The target is a putative 3-methyladenine DNA glycosylase from bacteria.

Target sequence: MAPRLKPGFFKRDVLEVAPELLGKTLVRRFSDGRIERFTITETEAYRGTEDMACHASKGRTPRTEVMFREGGLIYVYLIYGMYWMLNIVTGFEYHPSAVLIRGIGNITGPGKVGRTLELDKSFYGEELYTSERLWVEDESNGNVMHTTHPRVGIEYAGDPWINKPWRFKIINPGL

Starting minibinder sequence: MSSEELLKLHKQLQEVKDADQLYQKLKAFKNSGNEIERKYFKIVVKFIKEHDYDLPPKIEDLINQ

This is the structural model for those sequences.
């Protein structure tokens, strides 16, 4: 069993954390005791109040409050009334940023990620380092290469945010 | 400006509570006389397809027409 990523890993610039999460193991312990492990394969970075695609650009609200806390917290939100989106808060207190987990194992799509992990509102604000049900392990299986891409579906953010290459996709998930 | 109008529509869509409300909103945008609402529908379709969501059949049919 690999050790958990320490809180300090997440207390960095989201543009460092998001690609470095690729190839790490996301671990889910379900209420029936079943444990599933998934390689993180695609991430997306949302960086600060200046990022018009980031929820924090609207300031500190009940929904975004967790983003203003220290990195390493789970931020889930419900989209379309149907899908829980998994984000990990990064950075330091009052410097809101987060990584959206878009792919795990052979599962692509952030809505499918949330459903596969059986997420709900109760995960909001939970700390990855101490969680009994969702954490990230420090995977040691070698080099992880990735490609960068614009983020998906953020045209409302306008220039220059729509073209920032802040989506990261693993090239070599088996190694 | 166009981004500002799209942001207002994005906020409206974020307030839907279930699949039926989502369907009605998307249908209204698709069939709208307002060009900005039709543009927003196309943006949402691209977003949904690139996020690979599991959708109720009626919504899946709507976005794949």
């Amino acid at each position: 069993m690999a050790p958990r990523l320490k809180p300090g890993f997440f207390k960095r610039d989201v543009l460092e954390v998001a690609p470095e999460l690729l190839g790490k193991t996301l671990v889910r312990r379900f209420s029936d005791g079943r444990i599933e492990r998934f390689t993180i394969t695609e991430t997306e970075a949302y960086r600060g109040t200046e990022d018009m695609a980031c929820h924090a650009s609207k300031g500190r609200t009940p929904r975004t409050e967790v983003m203003f806390r220290e990195g390493g917290l789970i931020y889930v939100y419900l989209i379309y009334g149907m899908y829980w989106m998994l984000n990990i808060v990064t950075g330091f207190e009052y410097h809101p940023s987060a990584v959206l987990i878009r792919g795990i194992g052979n599962i692509t799509g952030p809505g499918k990620v949330g459903r596969t992990l059986e997420l709900d509102k109760s995960f909001y604000g939970e700390e990855l380092y101490t969680s009994e049900r969702l954490w990230v392990e420090d995977e040691s299986n070698g080099n992880v290469m990735h490609t960068t891409h614009p983020r998906v579906g953020i045209e409302y953010a306008g220039d220059p945010w729509i073209n920032k290459p802040w989506r990261f996709k693993i090239i070599n998930p088996g190694l | 400006m166009s981004s500002e109008e799209l942001l207002k529509l994005h906020k409206q869509l974020q307030e839907v509570k279930d699949a039926d409300q989502l369907y009605q909103k998307l249908k209204a945008f698709k069939n709208s006389g307002n060009e900005i609402e039709r543009k927003y529908f196309k943006i949402v379709v691209k977003f949904i397809k690139e996020h690979d969501y599991d959708l109720p059949p009626k919504i899946e049919d709507l976005i794949n027409q």

All structures and binding outcomes described here are computed predictions, not laboratory measurements.

What happens when H51E puts a glutamate in the binder's third helix? The replacement is predicted to boost binding, and this mutant becomes the incumbent, the design on which the next is built. H51 hydrogen-bonds to the target's R102 and rests against R102, P110 and V152. E51 stays against V152 and makes a salt bridge with R102. Two nearby contacts disappear, binder F47 with target I79 and binder E50 with target V152, so the likely explanation is that a full negative charge beside the arginine is worth more than the packing given up.

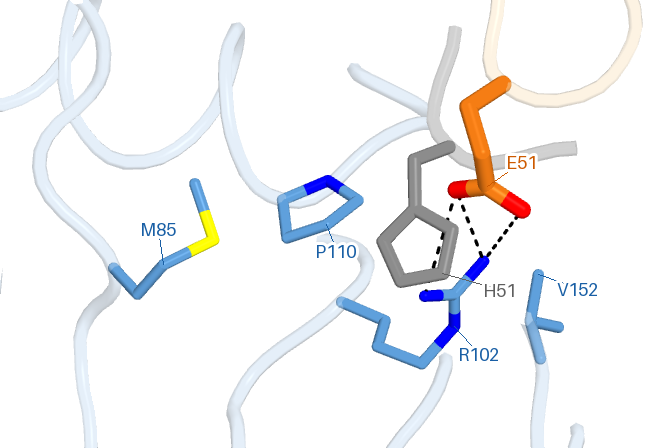
H51E is shown with the old side chain in gray, the new one in orange, and target residues M85, R102, P110 and V152 in blue. Each close-up shows one of several predicted models, with close polar atoms joined by dashes; some don't hold up in repeat predictions, and the text doesn't count them.

How does the binder fare with L7M in its first helix and I48A in its third? Predicted binding is essentially unchanged, and the incumbent stays. M7 keeps the leucine's contact with target Y156 and also reaches K58, while A48 gives up what was only a glancing touch on target Y80. Elsewhere, binder Q14 settles against target I79 and Y80, with a hydrogen bond between its backbone and that of Y80, and binder F47 leaves Y80. These gains and losses may simply offset one another.

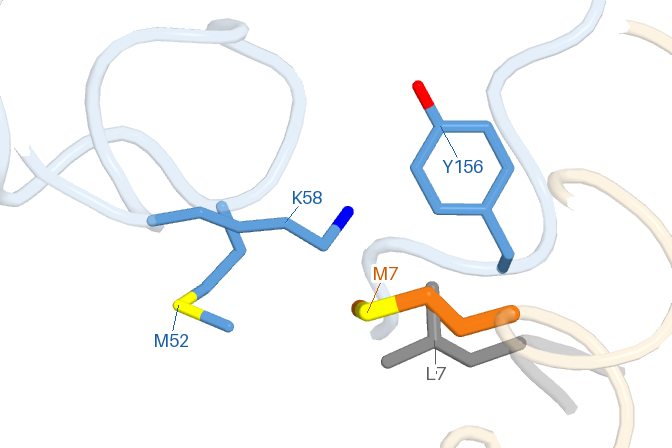
L7M is shown with target residues M52, K58 and Y156.

Suppose K11E reverses a charge in the first helix while D52L removes one from the loop after the third: what follows? The mutant ranks better, and both replacements are carried forward. Binder K11 sits close to target K58, positive beside positive, whereas E11 forms a salt bridge with it. At position 52, the binder trades a salt bridge with target K112 for a leucine nestled against I79, Y80 and Y83. Its neighbors adjust too: F47 moves from target Y80 and V152 to I79, I48 meets Y80, and a backbone hydrogen bond to Y83 passes from binder D54 to Y53. Relieving a repulsion and covering a hydrophobic patch are both plausible benefits, but this mutant cannot separate them.

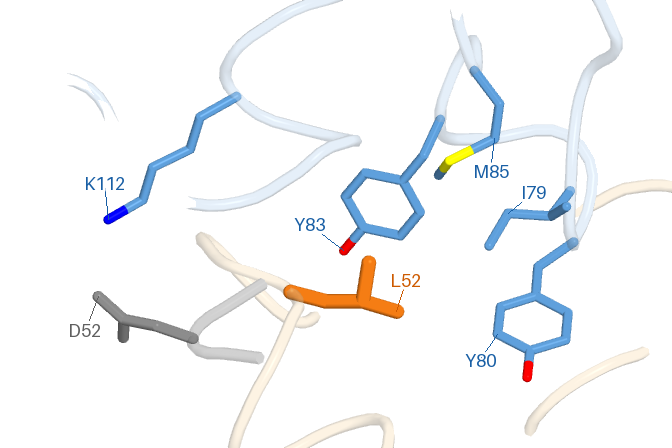
D52L is shown with target residues I79, Y80, Y83, M85 and K112.

What about L22F in the second helix, together with E51T? The result is a predicted loss, so neither is kept. F22 still lies against target Y80 and adds M82. T51 touches target P110 and makes a backbone hydrogen bond with G111, but a neutral threonine cannot keep the salt bridge to R102. Losing that pair is a reasonable suspect, even though binder K46 gains a salt bridge with target E155. The larger ring at position 22 may also contribute.

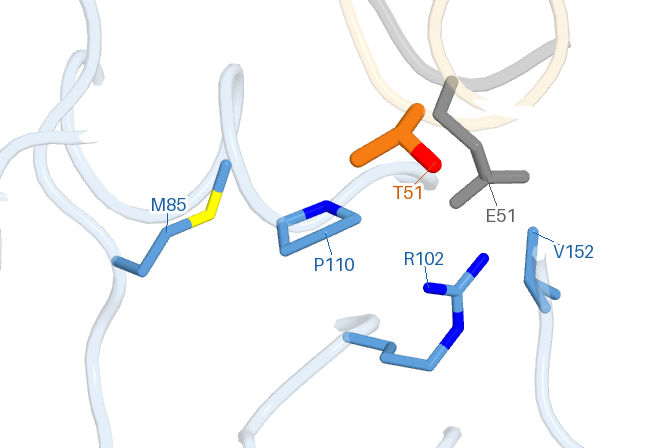
E51T is shown with target residues M85, R102, P110 and V152.

And if position 22 takes a different ring, L22H, alongside L6I in the first helix? This mutant ranks far worse and is dropped. I6 contacts target Y156 just as leucine does, H22 touches target Y80 and M82, and binder L52 slips off target I79. With other contacts gained nearby, these changes hardly account for so large a loss. A polar histidine may be poorly suited to a place that holds leucine, or the β-branched isoleucine may strain its helix.

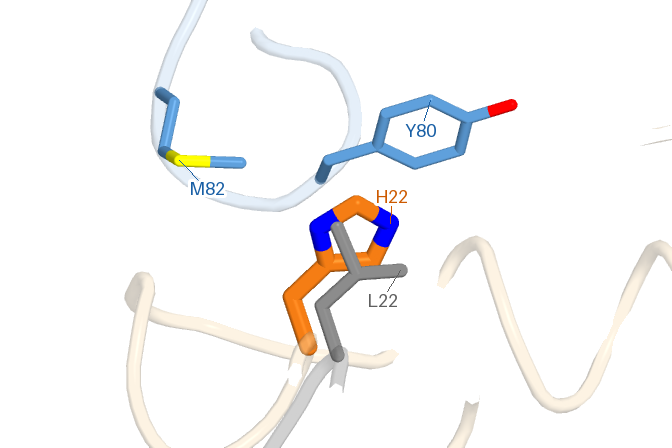
L22H is shown with target residues Y80 and M82.

What comes of changing two adjacent loop residues, L52E and Y53L? Predicted binding is reduced, and the incumbent stands. E52 recovers the salt bridge to target K112 that aspartate once made, at the cost of leucine's packing against I79, Y80 and Y83. L53 touches target Y80 and Y83 but lacks the tyrosine's contacts with G111, K112 and R115. The outcome fits the idea that position 52 does more by covering hydrophobic surface than by pairing with lysine, although Y53L could share the blame.

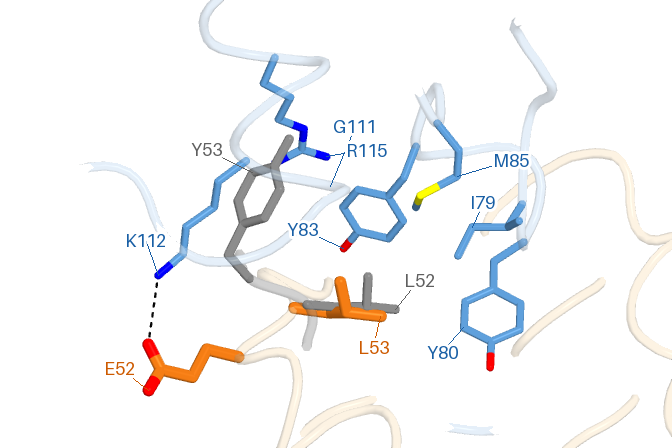
Y53L and L52E are shown with target residues I79, Y80, Y83, M85, G111, K112 and R115.

What does D18L do by itself, in the loop between the first two helices? It is predicted to diminish binding and is not retained. Aspartate and leucine both merely graze target Y80 and G81, so the contacts offer no explanation. Aspartate often stabilizes a turn or caps the start of a helix, and the cost may lie within the binder's own structure.

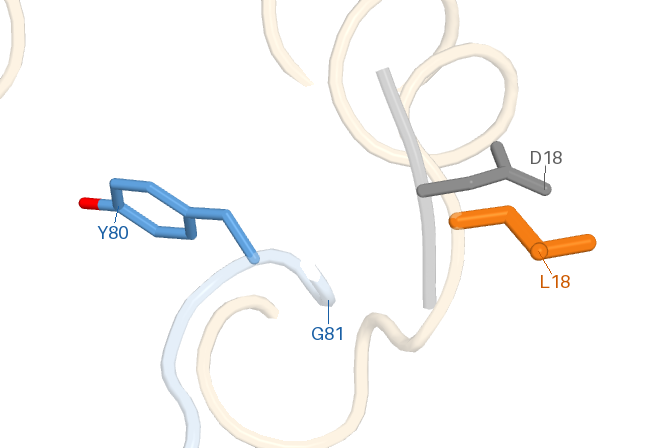
D18L is shown with target residues Y80 and G81.

How do a shorter acid and a smaller ring, E51D and Y53H, compare with the incumbent? They rank about the same and are not adopted. D51 still forms the salt bridge with target R102. H53 keeps the backbone hydrogen bond to target Y83 and the contacts with Y83, G111, K112 and R115, and adds a hydrogen bond to the backbone of K112. Both replacements preserve the main interactions of the residues they displace, which probably explains the even result.

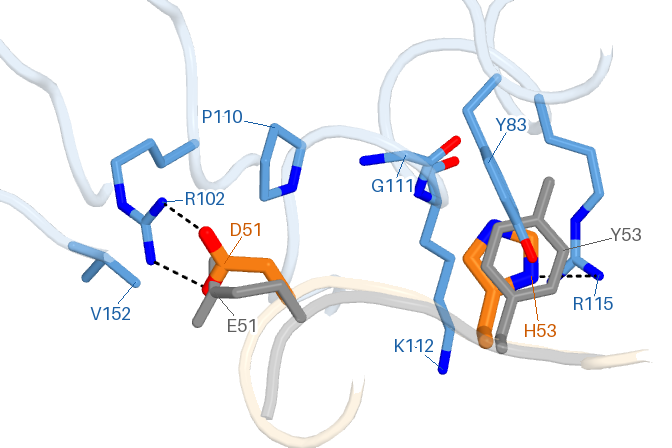
Y53H and E51D are shown with target residues Y83, R102, P110, G111, K112, R115 and V152.

Where does a mutant land with L7Q in the first helix and A19Y in the second? It ranks worse, leaving the incumbent in place. Q7 still lies against target Y156, and Y19, for all its size, only brushes target M82. The contacts change too little to reveal a cause. Polar glutamine may be a poorer partner than leucine for the aromatic ring, or the binder may have trouble accommodating tyrosine in the space of an alanine.

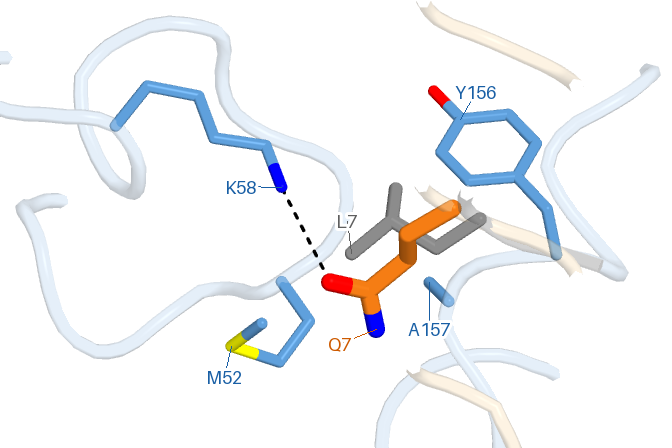
L7Q is shown with target residues M52, K58, Y156 and A157.

What is the effect of shortening the acid at position 11 with E11D? Predicted binding holds roughly steady, and E11 stays. D11 retains the salt bridge with target K58 but no longer packs along it, while binder H10 gains a hydrogen bond to target Y156. Charge appears to matter more than side-chain length here.

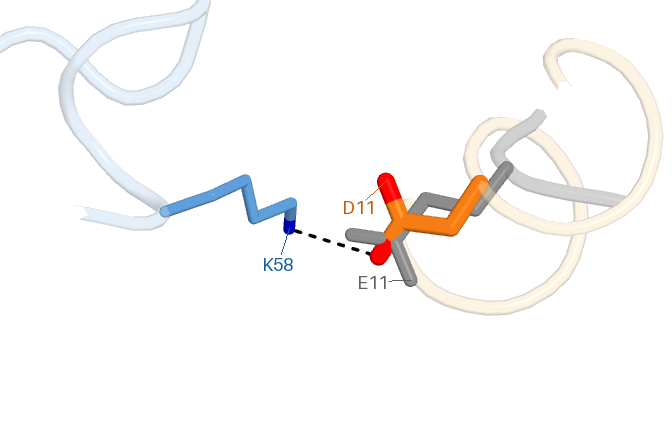
E11D is shown with target residue K58.

How does the loop respond to an aromatic side chain, L52F? There is no clear predicted gain or loss, so leucine remains. F52 keeps target I79 and Y83, leaves Y80, and reaches M85 and G111, while binder F47 picks up target Y80 and V152. The patch seems to accept either hydrophobic residue, with a neighbor covering what the new one misses.

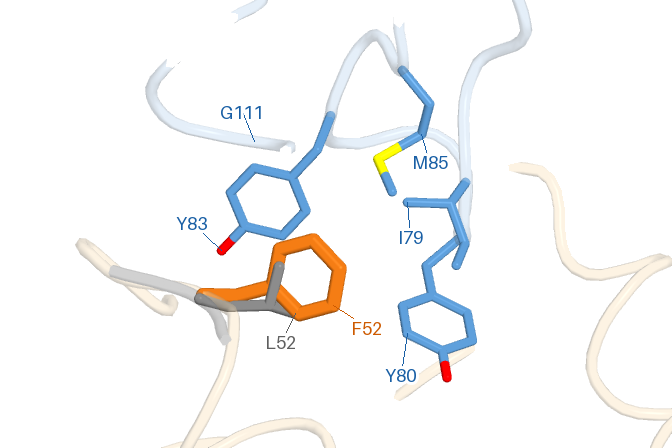
L52F is shown with target residues I79, Y80, Y83, M85 and G111.

What should we expect from L7I in the first helix combined with Y53P in the loop? Predicted binding is improved, and the mutant takes over as the incumbent. I7 keeps target Y156 and adds the target's M52, and binder H10 gains a hydrogen bond to Y156. P53 loses contact with target R115 but preserves the backbone hydrogen bond to Y83 and the packing against Y83, G111 and K112. Proline restricts backbone motion and may hold the loop in its binding shape, while isoleucine may fit its site more fully. Either replacement, or both, could be responsible.

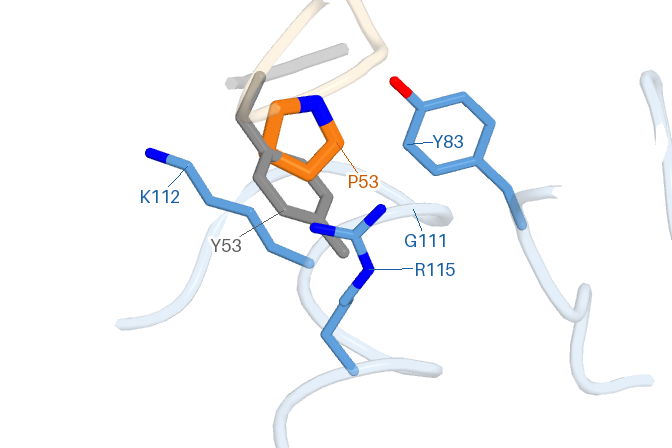
Y53P is shown with target residues Y83, G111, K112 and R115.

What if methionines enter the first and third helices, as Q14M and I43M? The ranking hardly moves, and neither is carried forward. Q14 only skims target H55, R63 and I79, whereas M14 lies against Y77 and I79 and has a backbone hydrogen bond with R63. M43 touches target E155, as isoleucine does. A fuller set of contacts does not necessarily bring a predicted gain.

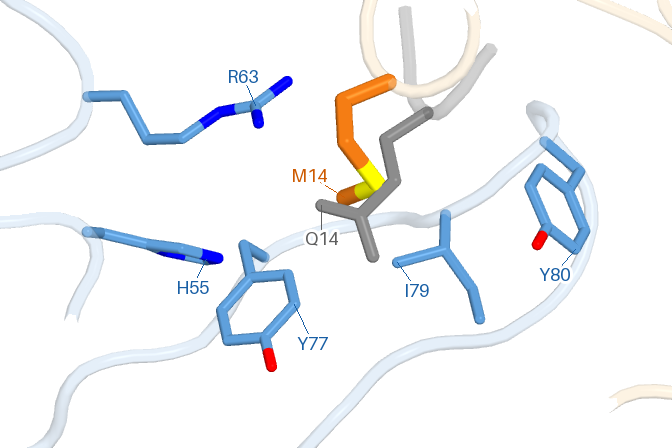
Q14M is shown with target residues H55, R63, Y77, I79 and Y80.

What, then, does I43M do alone? Predicted binding is again about the same, and the incumbent keeps I43. Both side chains rest against target E155, and neither can pair with its charge. This also suggests that Q14M was close to neutral in the previous mutant, with no benefit hidden by its partner.

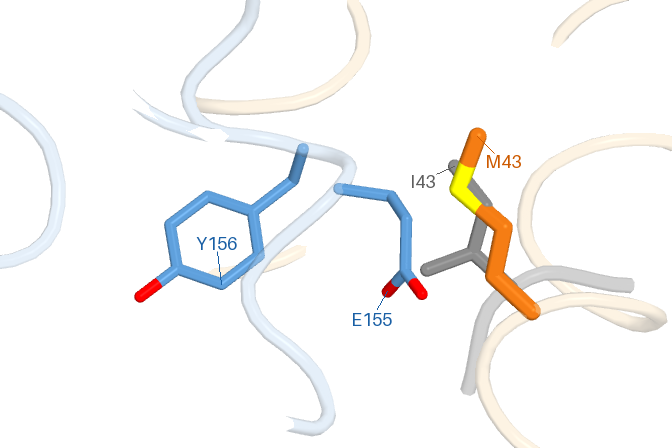
I43M is shown with target residues E155 and Y156.

How do L52M and D54P, on either side of the binder's P53, turn out? They bring a large predicted loss and are discarded. The binder's new M52 touches target Y83 and M85 but lets go of I79 and Y80. P54 has almost no contact with the target and cannot make the aspartate's salt bridge with R115. New packing by binder F47 and L55 evidently does not compensate. The missing charge, the shifted hydrophobic contact and the stiffness of consecutive prolines could each play a part.

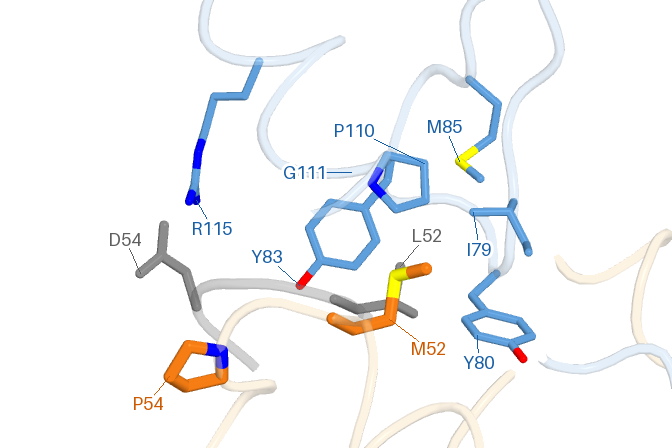
L52M and D54P are shown with target residues I79, Y80, Y83, M85, P110, G111 and R115.

And what of D54G, paired with I43M? This mutant ranks worse, so the incumbent is retained. M43 stays against target E155, G54 loses the salt bridge to target R115, and binder E51 comes away from target P110. Because I43M alone makes little difference, D54G is the likely cause. Both mutants that remove D54 suffer, which points to its charge pair, though glycine may also loosen the loop.

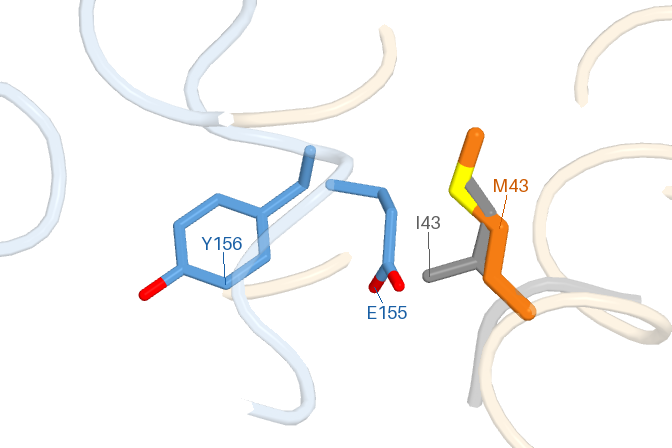
I43M, from the mutant that also carries D54G, is shown with target residues E155 and Y156.

What happens with I48M in the third helix? It ranks about level with the incumbent, which is kept. Methionine lies against target Y80 just as isoleucine does, and binder L55 gains a contact with target Y83. Either nonpolar side chain seems adequate at this position.

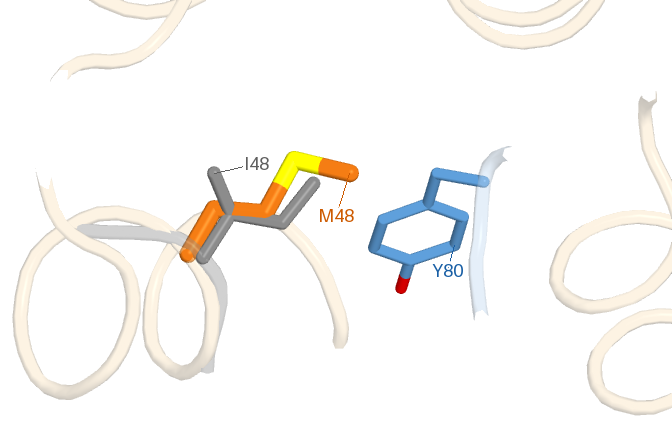
I48M is shown with target residue Y80.

The best design overall carries L7I, K11E, H51E, D52L and Y53P. It ranks far better than the starting design, and its interface is predicted with confidence.

Final sequence: MSSEELIKLHEQLQEVKDADQLYQKLKAFKNSGNEIERKYFKIVVKFIKEELPDLPPKIEDLINQ

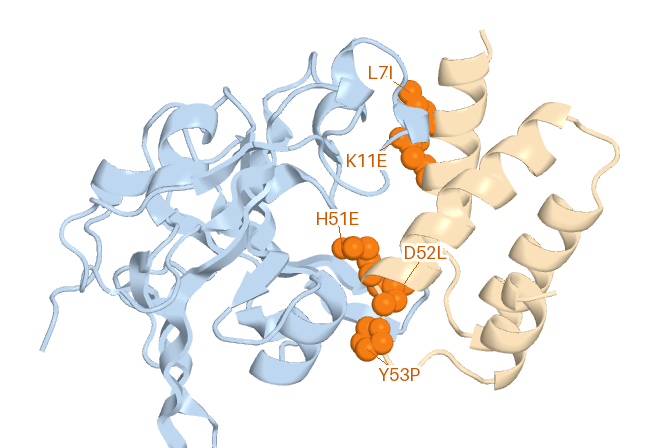
The final complex is shown with the target in pale blue, the binder in pale orange, and the side chains that differ from the start as orange spheres.

So what does this target want from a binder? The predictions favor acidic side chains facing its basic ones: binder position 11 opposite K58, 51 opposite R102, and 54 opposite R115. Glutamate and aspartate both appear to serve at 11 and 51. At binder position 52, they favor leucine or phenylalanine on the hydrophobic patch around target I79 and Y83 over an acid paired with K112, although the comparisons with acids involve other replacements too.

The favored design also has proline at 53, lying against target Y83, G111 and K112. Its L6, I7 and H10 gather around target Y156, its L13, V16, L22 and I48 around target Y80, and its F47 rests on target I79 and G153. Methionine is tolerated at binder positions 14, 43 and 48 without a predicted gain.

The predictions argue against replacing binder D18 with leucine or giving up D54. With less certainty, because these changes come in pairs, they also discourage lysine at 11, a neutral residue at 51, a ring at 22, glutamine at 7 and tyrosine at 19.